Nanobody substitutions at the surface of ribosomal protein uL23

The nanobody covered a surface of large ribosomal subunit protein uL23 formed by short helices, a stretch of strand and the neighboring loops, where hydrophobic side chains lay among acidic and basic ones. All structures and binding changes described here were predicted computationally, not measured.

Target sequence: MPSFDPRDLADLVRRPIVTEKATILMEQNKYTFEVIPKASKPEIKAAIEDLFQVKVVKVNTNLPPRKKRRVGKFIGYKPQYKRAIVTVAPGDEDKIRQVLFPEV

Starting nanobody sequence: EVQLVESGGGLVQAGGSLRLSCAASGSISSALAVGWYRQAPGKQRVVVASIWASDFKIYSNSVKGRFTISRDNAKNTVYLQMNSLKPEDTAVYYCWLFRGASEKYWGQGTQVTVSS

Here is the predicted structure of the unmutated complex.
């Protein structure tokens, strides 16, 4: 079946980011999410549009550099995830905010 | 279709504790988010706490440090442990489950009343 499975959407989008900076962006109708590193902008757009039933007009992504982690003589990397800032069309704010905000 | 049934509400004195349970008729492990909101008479609903598929938890500022959300995916149950209850916590508490815009579910609610 070519339709997008809700479980696949949950796997792509890990959580909202609700830092002070992210909250300021919401005044500009921009919403920040943590997504899997391999998620592309078109995939993120499709996932957010399907999850929240909103129109996404822009997606900006940032994949931070991996941080090294030392444990004795072993060097490895912490898991990292991509940040996505999704700009939602005017008029669709309430559809996404109802899910994200603990305080209305 | 998922049905949600809340339990554990009641009358409690200020400073007391209650544990709310929400039994789901379907899997909660596939949900993007599950959580609780509350609504006091004549007021808008307020999201209290949510737990996301990544196990990331979000609390409203008014309950942070006092309430704890958890889930048991094997039992398809979401919990809200409410400690240090205050009269302002008095409301009907609803659990909710979100899989997408066409798959939003919530229960009928359970009354929590905190007396001074």
């Amino acid at each position: 079946m070519p339709s997008f499975d809700p479980r696949d959407l949950a796997d792509l989008v890990r959580r909202p980011i609700v830092t002070e900076k992210a909250t300021i962006l919401m005044e500009q109708n921009k919403y920040t999410f943590e997504v899997i590193p391999k998620a592309s902008k078109p995939e993120i757009k499709a996932a957010i549009e399907d999850l929240f039933q909103v129109k996404v007009v822009k997606v900006n992504t940032n994949l931070p550099p991996r941080k090294k982690r030392r444990v004795g003589k072993f060097i490895g990397y912490k898991p990292q995830y991509k940040r996505a800032i999704v700009t939602v069309a005017p008029g669709d704010e309430d559809k996404i905010r109802q899910v994200l905000f603990p305080e209305v | 279709e998922v049905q949600l049934v809340e339990s554990g509400g009641g009358l409690v004195q200020a400073g007391g504790s209650l544990r709310l349970s929400c039994a789901a008729s379907g899997s909660i492990s596939s949900a993007l988010a599950v959580g609780w909101y509350r609504q006091a008479p004549g007021k808008q609903r307020v999201v209290v706490a949510s737990i996301w598929a990544s196990d990331f938890k979000i609390y409203s500022n008014s309950v942070k440090g006092r309430f704890t959300i958890s889930r048991d995916n094997a039992k398809n149950t979401v919990y809200l442990q409410m400690n240090s209850l205050k009269p302002e916590d008095t409301a009907v508490y609803y659990c909710w489950l979100f899989r997408g815009a066409s798959e939003k579910y919530w229960g009928q609610g359970t009354q929590v009343t905190v007396s001074s």

Numbering ran sequentially along each chain, without an antibody numbering scheme. In the starting model, the binder's Leu32 in CDR1 and Phe98 and Ala101 in CDR3 gathered around target Leu51. CDR2 lay along the target strand from Arg14 to Pro16, and the framework met target Pro102 and Glu103. Each variant was built on the best design so far, the incumbent, and compared with it.

Gly100→Ser in CDR3 was computed to be unfavorable. The glycine had only grazed target Leu51, and the variant could not be placed reliably on the target. So faint a contact did not explain the loss, and the starting design remained the incumbent.

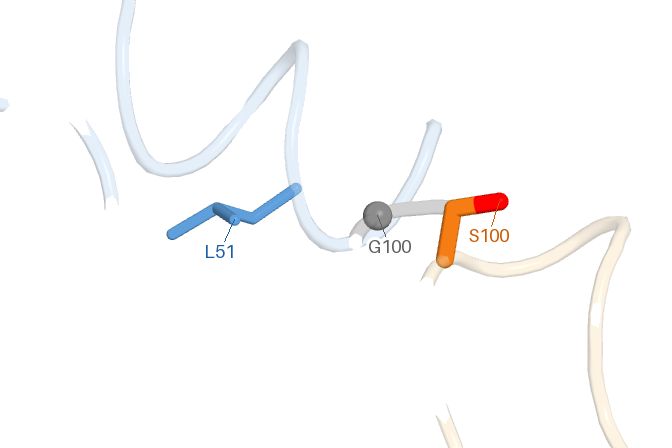
Gly100→Ser near target Leu51, with the old side chain in gray, the new one in orange and target residues in blue. These views use one predicted model apiece and draw its polar contacts as dashes; a bond that most other predictions lack is treated as absent in the text.

Phe56→Tyr + Phe98→Leu underperformed badly in silico. Phe56 in CDR2 had rested against target Arg15, while Phe98 in CDR3 had covered the hydrophobic cluster of target Leu51, Phe52 and Val99. No dependable binding mode emerged. Leucine offers less surface than phenylalanine and may have covered the cluster poorly, but the hydroxyl added at position 56 could also have contributed.

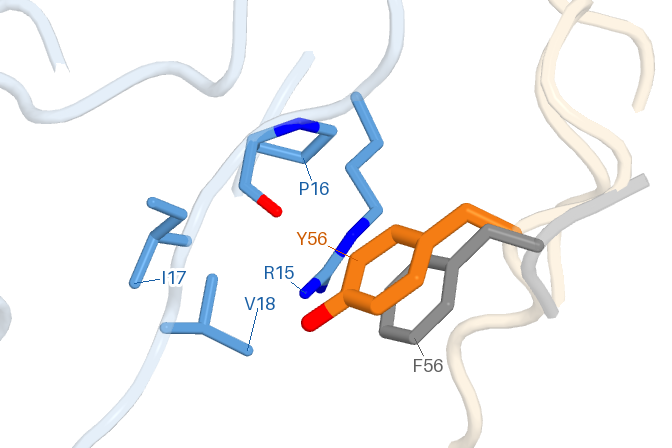
Phe56→Tyr laid onto the earlier design's pose, beside target Arg15, Pro16, Ile17 and Val18.

Phe98→Trp + Ala101→Gln, both in CDR3, was computed to be unfavorable, and its placement was uncertain. Ala101 had made a backbone-to-backbone hydrogen bond with target Leu51 and nestled against target Phe52 and Gln53. Both substitutions added bulk where the loop already lay close to the target, so crowding at either position was a plausible cause.

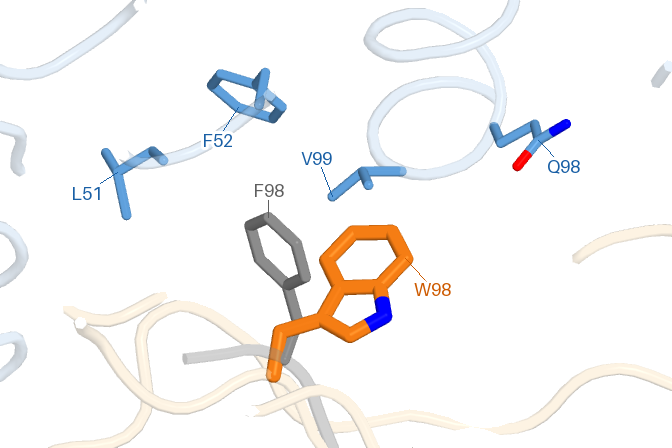
Phe98→Trp overlaid on the earlier design's pose, with target Leu51, Phe52, Gln98 and Val99.

The CDR3 pair Phe98→Leu + Lys104→Ala underperformed by a wide margin in silico. Lys104 had merely brushed target Gln98, whereas Phe98 sat on the hydrophobic cluster. The model again found no convincing arrangement. Leu98 had now appeared in two large losses with different partners, which cast suspicion on it without isolating it.

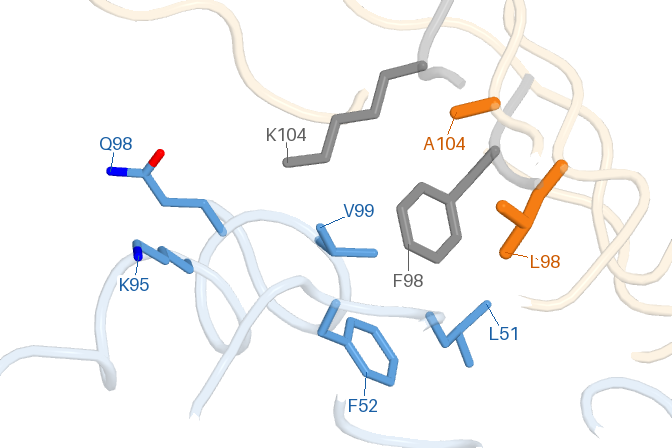
Phe98→Leu + Lys104→Ala, shown with target Leu51, Phe52, Lys95, Gln98 and Val99.

For Leu32→Ala + Phe98→Ser, the computed effect was strongly unfavorable. Leu32 in CDR1 had leaned on target Ala10 and Leu51, so this pair shortened two side chains that shared target Leu51. The resulting complex was poorly defined, probably because alanine and a small polar serine offered little to bury against that greasy surface.

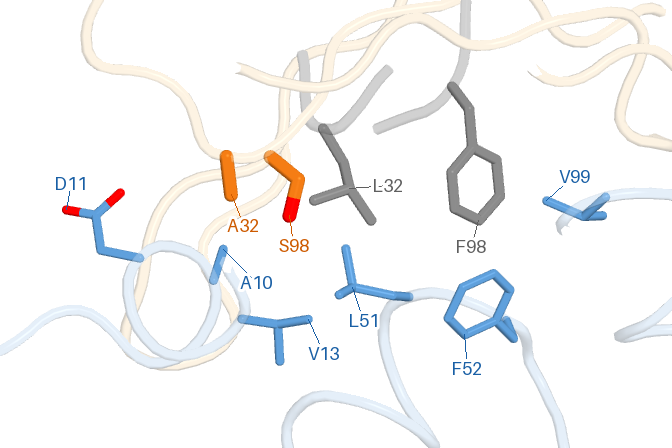
Leu32→Ala + Phe98→Ser near target Ala10, Leu51, Phe52 and Val99.

Ala33→Ile + Ala53→Arg + Ser102→Arg, one substitution in each CDR, outperformed the incumbent in silico. None of the original residues had held a steady contact. Arg53 formed a salt bridge with target Asp11 and a hydrogen bond to the backbone of target Ala10, Arg102 paired with target Asp50, and Ile33 lightly touched target Val99. Meanwhile the binder's Ile58 and Ser60 stopped packing on target Pro102, and Phe98 lost target Leu51. Long cationic side chains reaching two exposed carboxylates plausibly outweighed those losses, though no single substitution could be credited. All three were carried forward.

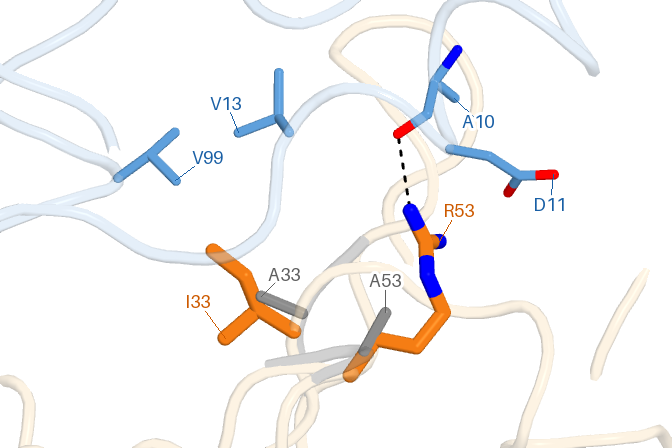
Ala53→Arg + Ala33→Ile with target Ala10, Asp11, Val13 and Val99.

Gly100→Arg was computed to be favorable. Where glycine had scarcely reached target Leu51, arginine laid its side chain against it and formed a salt bridge with target Asp50. The binder's Arg102 also gained packing against target Gln53. Since serine had lost ground here in the starting design, the benefit seemed to come from arginine's reach and charge, and not simply from having a side chain. This variant became the incumbent.

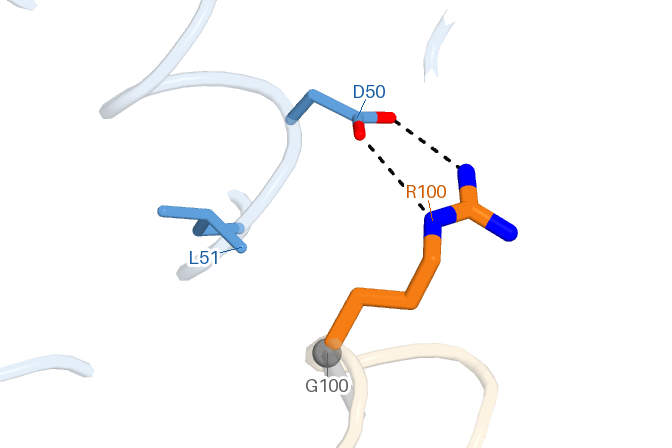
Gly100→Arg beside target Asp50 and Leu51.

Trp52→Ile in CDR2 underperformed severely in silico. The broad indole ring had spanned target Arg15, Pro16 and Leu100, linking the strand to a helix near the C-terminus. With isoleucine, no trustworthy pose was found. The smaller side chain presumably could not bridge that gap in this setting, and Trp52 stayed.

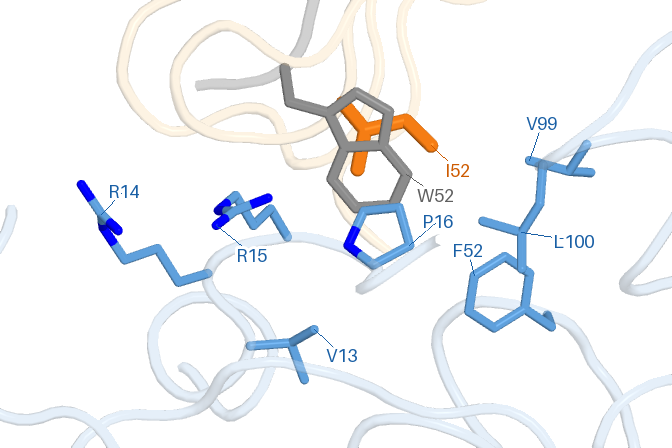
Trp52→Ile among target residues including Arg15, Pro16 and Leu100.

Trp52→Ile + Ile58→Gln, both in CDR2, outperformed the incumbent in silico. Ile52 kept only the contact with target Pro16. Ile58 had sat loosely near target Pro16, Leu100 and Phe101, whereas Gln58 hydrogen-bonded to the backbone of target Leu100. Other contacts rearranged: Leu32 gained target Phe52, Ile33 settled onto target Val99, and Arg53 lost its salt bridge with target Asp11 while gaining a hydrogen bond to the backbone of target Val13. The binder's Ser54 let go of target Arg14.

Because Ile52 alone had lost heavily on the same incumbent, Gln58 accounted for the reversal. Its amide may have restored the hold on target Leu100 that tryptophan had supplied. Gln58 was not tried alongside Trp52, so its value on its own remained unknown. Both substitutions were kept.

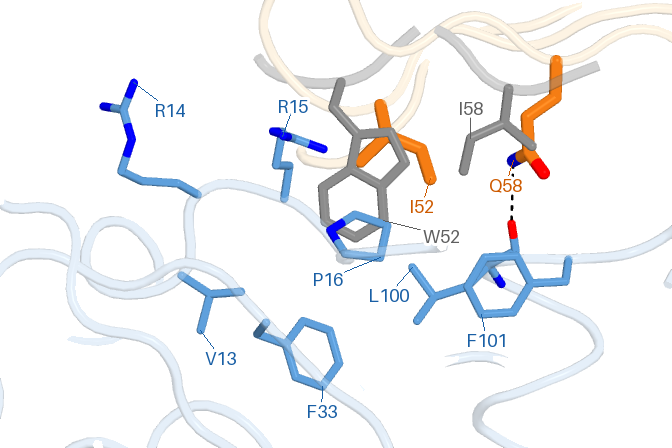
Trp52→Ile + Ile58→Gln with target Val13, Arg14, Arg15, Pro16, Leu100 and Phe101.

Gln58→Met + Tyr59→Asn in CDR2 was computed to be highly unfavorable and left the binding mode unresolved. Methionine is similar in length to glutamine but lacks the amide that had bonded to the target's Leu100 backbone. Tyr59 had only skimmed target Glu103. The missing hydrogen bond was the likelier cause, although the tyrosine might have supported the nanobody's own structure.

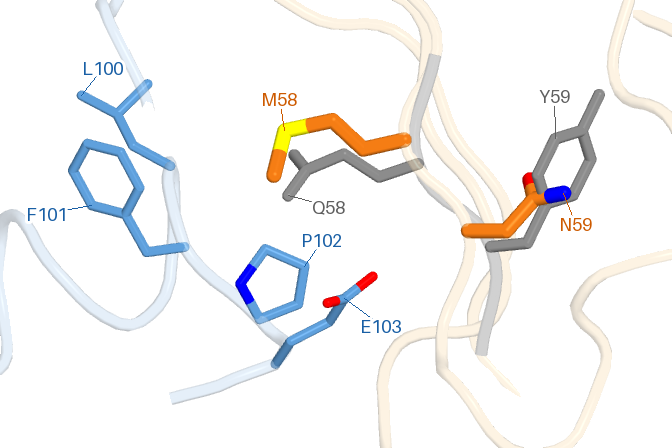
Gln58→Met + Tyr59→Asn near target Leu100, Phe101, Pro102 and Glu103.

With Arg99→Asp in CDR3, the design fell far below the incumbent in silico. Arg99 had made only glancing contact with target Leu51, and the variant could not be positioned with confidence. Direct contacts did not account for so large a loss. The charge reversal may have disfavored approach to target Asp50 or altered the loop's shape.

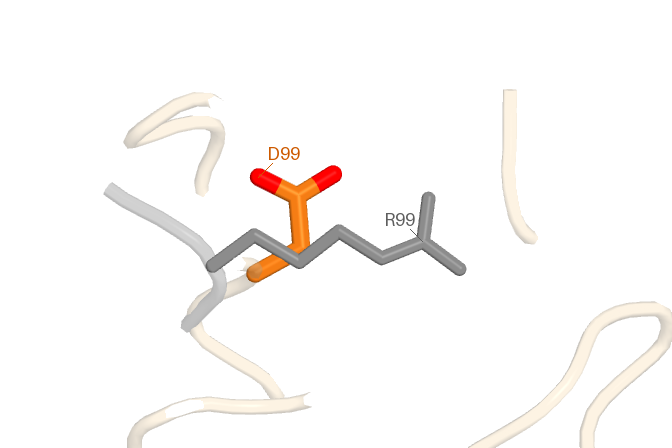
Arg99→Asp laid onto the earlier design's pose, with no target residue close enough to be drawn.

Phe56→Ile + Arg100→Leu was computed to be markedly unfavorable, with no reliable complex predicted. In the incumbent, Phe56 now lay on target Pro16 and Val18, and Arg100 engaged target Asp50 and Leu51. Leucine could in principle preserve the hydrophobic contact but could not form the salt bridge. The branched isoleucine may also have fitted the strand poorly, and the two effects could not be separated.

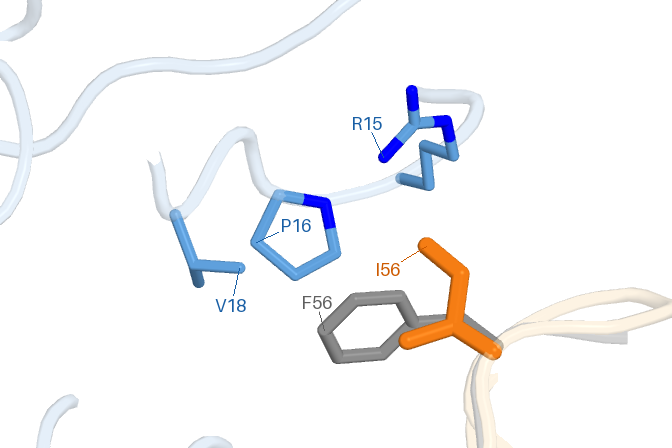
Phe56→Ile superimposed on the earlier design's pose, next to target Arg15, Pro16 and Val18.

Ile33→Gln + Gln58→Val underperformed greatly in silico. It put a polar amide in CDR1 where isoleucine had pressed against target Val99, and a short hydrocarbon in CDR2 where glutamine had bonded to the backbone of target Leu100. The variant's orientation on the target was uncertain. Each substitution appeared mismatched to its partner, and either could have caused the loss.

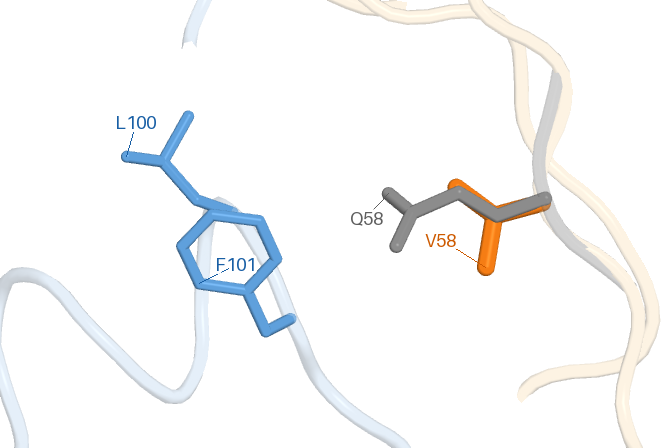
Gln58→Val placed on the earlier design's pose, near target Leu100 and Phe101.

The computed outcome of Phe56→Leu + Phe98→Ala + Arg102→Tyr was very unfavorable. Here a pose was obtained, but it had shifted. Leu56 retained target Pro16 and Val18, whereas Ala98 held neither target Phe52 nor Val99. Arg102 had packed against and hydrogen-bonded to target Gln53, while Tyr102 lay against target Lys95 instead. Ala101 also lost target Gln53. New contacts from Leu32 to target Val99 and from Ser54 to the backbone of target Arg14 evidently did not compensate. The pattern pointed more toward the CDR3 substitutions than toward Leu56.

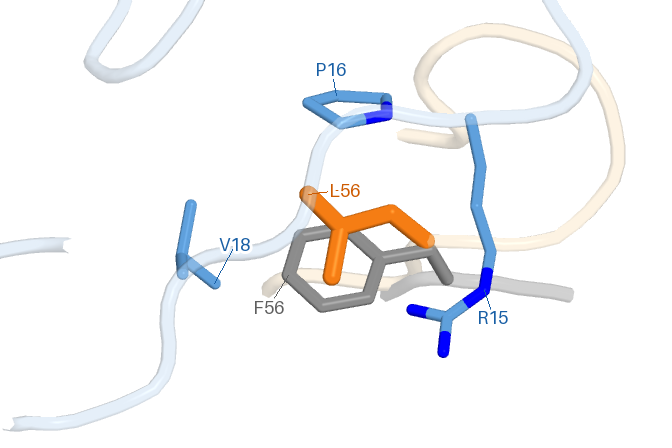
Phe56→Leu with target Arg15, Pro16 and Val18.

Phe56→Met + Lys104→Gln outperformed the incumbent in silico. Met56 in CDR2 covered target Pro16 and Val18 just as phenylalanine had, and neither lysine nor glutamine at CDR3 position 104 touched the target consistently. The unchanged contacts left the gain unexplained. A flexible methionine may have fitted the strand more closely, or removing the lysine's charge may have helped indirectly. The pair was carried forward.

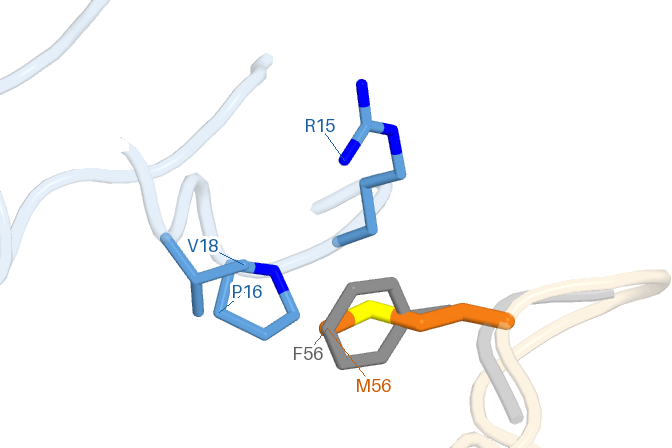
Phe56→Met against target Arg15, Pro16 and Val18.

Met56→Val + Ala101→Glu was computed to be sharply unfavorable, and no credible pose resulted. Valine may have been too short to cover target Pro16 and Val18. Glutamate brought bulk and negative charge to a residue whose backbone had bonded to target Leu51 and which had sat against target Phe52 and Gln53, close to acidic Asp50. This echoed the earlier loss with Gln101, although neither substitution at that position was tested alone.

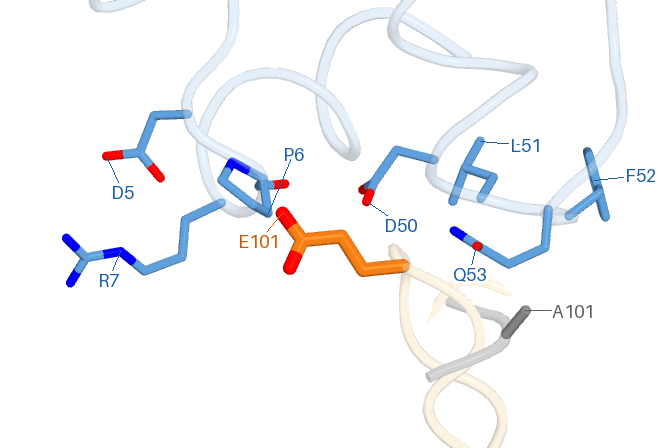
Ala101→Glu laid onto the earlier design's pose, with target residues including Asp50, Leu51, Phe52 and Gln53.

The best design overall was the variant that introduced Met56 and Gln104. It carried Ala33→Ile + Trp52→Ile + Ala53→Arg + Phe56→Met + Ile58→Gln + Gly100→Arg + Ser102→Arg + Lys104→Gln. It far outperformed the starting nanobody in silico, and its interface was predicted with confidence.

Final nanobody sequence: EVQLVESGGGLVQAGGSLRLSCAASGSISSALIVGWYRQAPGKQRVVVASIIRSDMKQYSNSVKGRFTISRDNAKNTVYLQMNSLKPEDTAVYYCWLFRRAREQYWGQGTQVTVSS

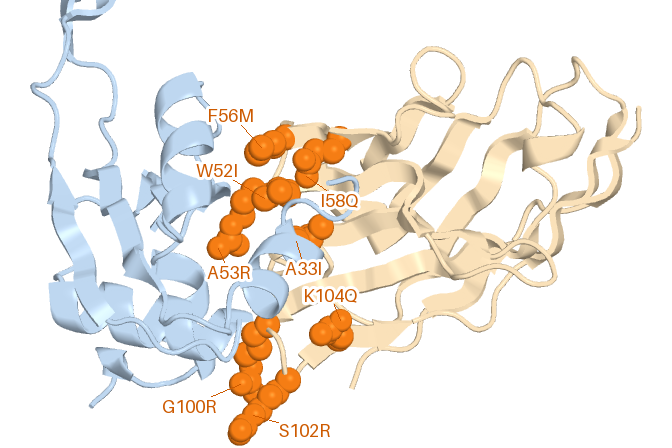
The whole final complex, with the target in pale blue, the binder in pale orange and side chains that differ from the start as orange spheres.

The predictions favored hydrophobic cover for target Phe52 and Val99, supplied by the binder's Leu32, Ile33 and Phe98. Beside that patch, they favored arginine at binder position 100 to pair with target Asp50 and lie on Leu51, a small Ala101 bonded to the target's Leu51 backbone, and Arg102 against target Gln53. Along the strand, they favored nonpolar Ile52 and Met56 over target Pro16, with Met56 extending to Val18, while framework Val47 rested on target Pro102. The target's backbone offered polar anchors: Leu100 for the binder's Gln58, and Ala10, Val13 and Arg14 for its Arg53, despite the like charge of Arg14 nearby.

The clearest predicted liabilities were Ile52 without Gln58, aspartate at binder position 99 and serine at position 100. Variants that replaced Phe98, enlarged Ala101 or removed the amide of Gln58 were also consistently disfavored, though each carried other substitutions that could have shared the blame.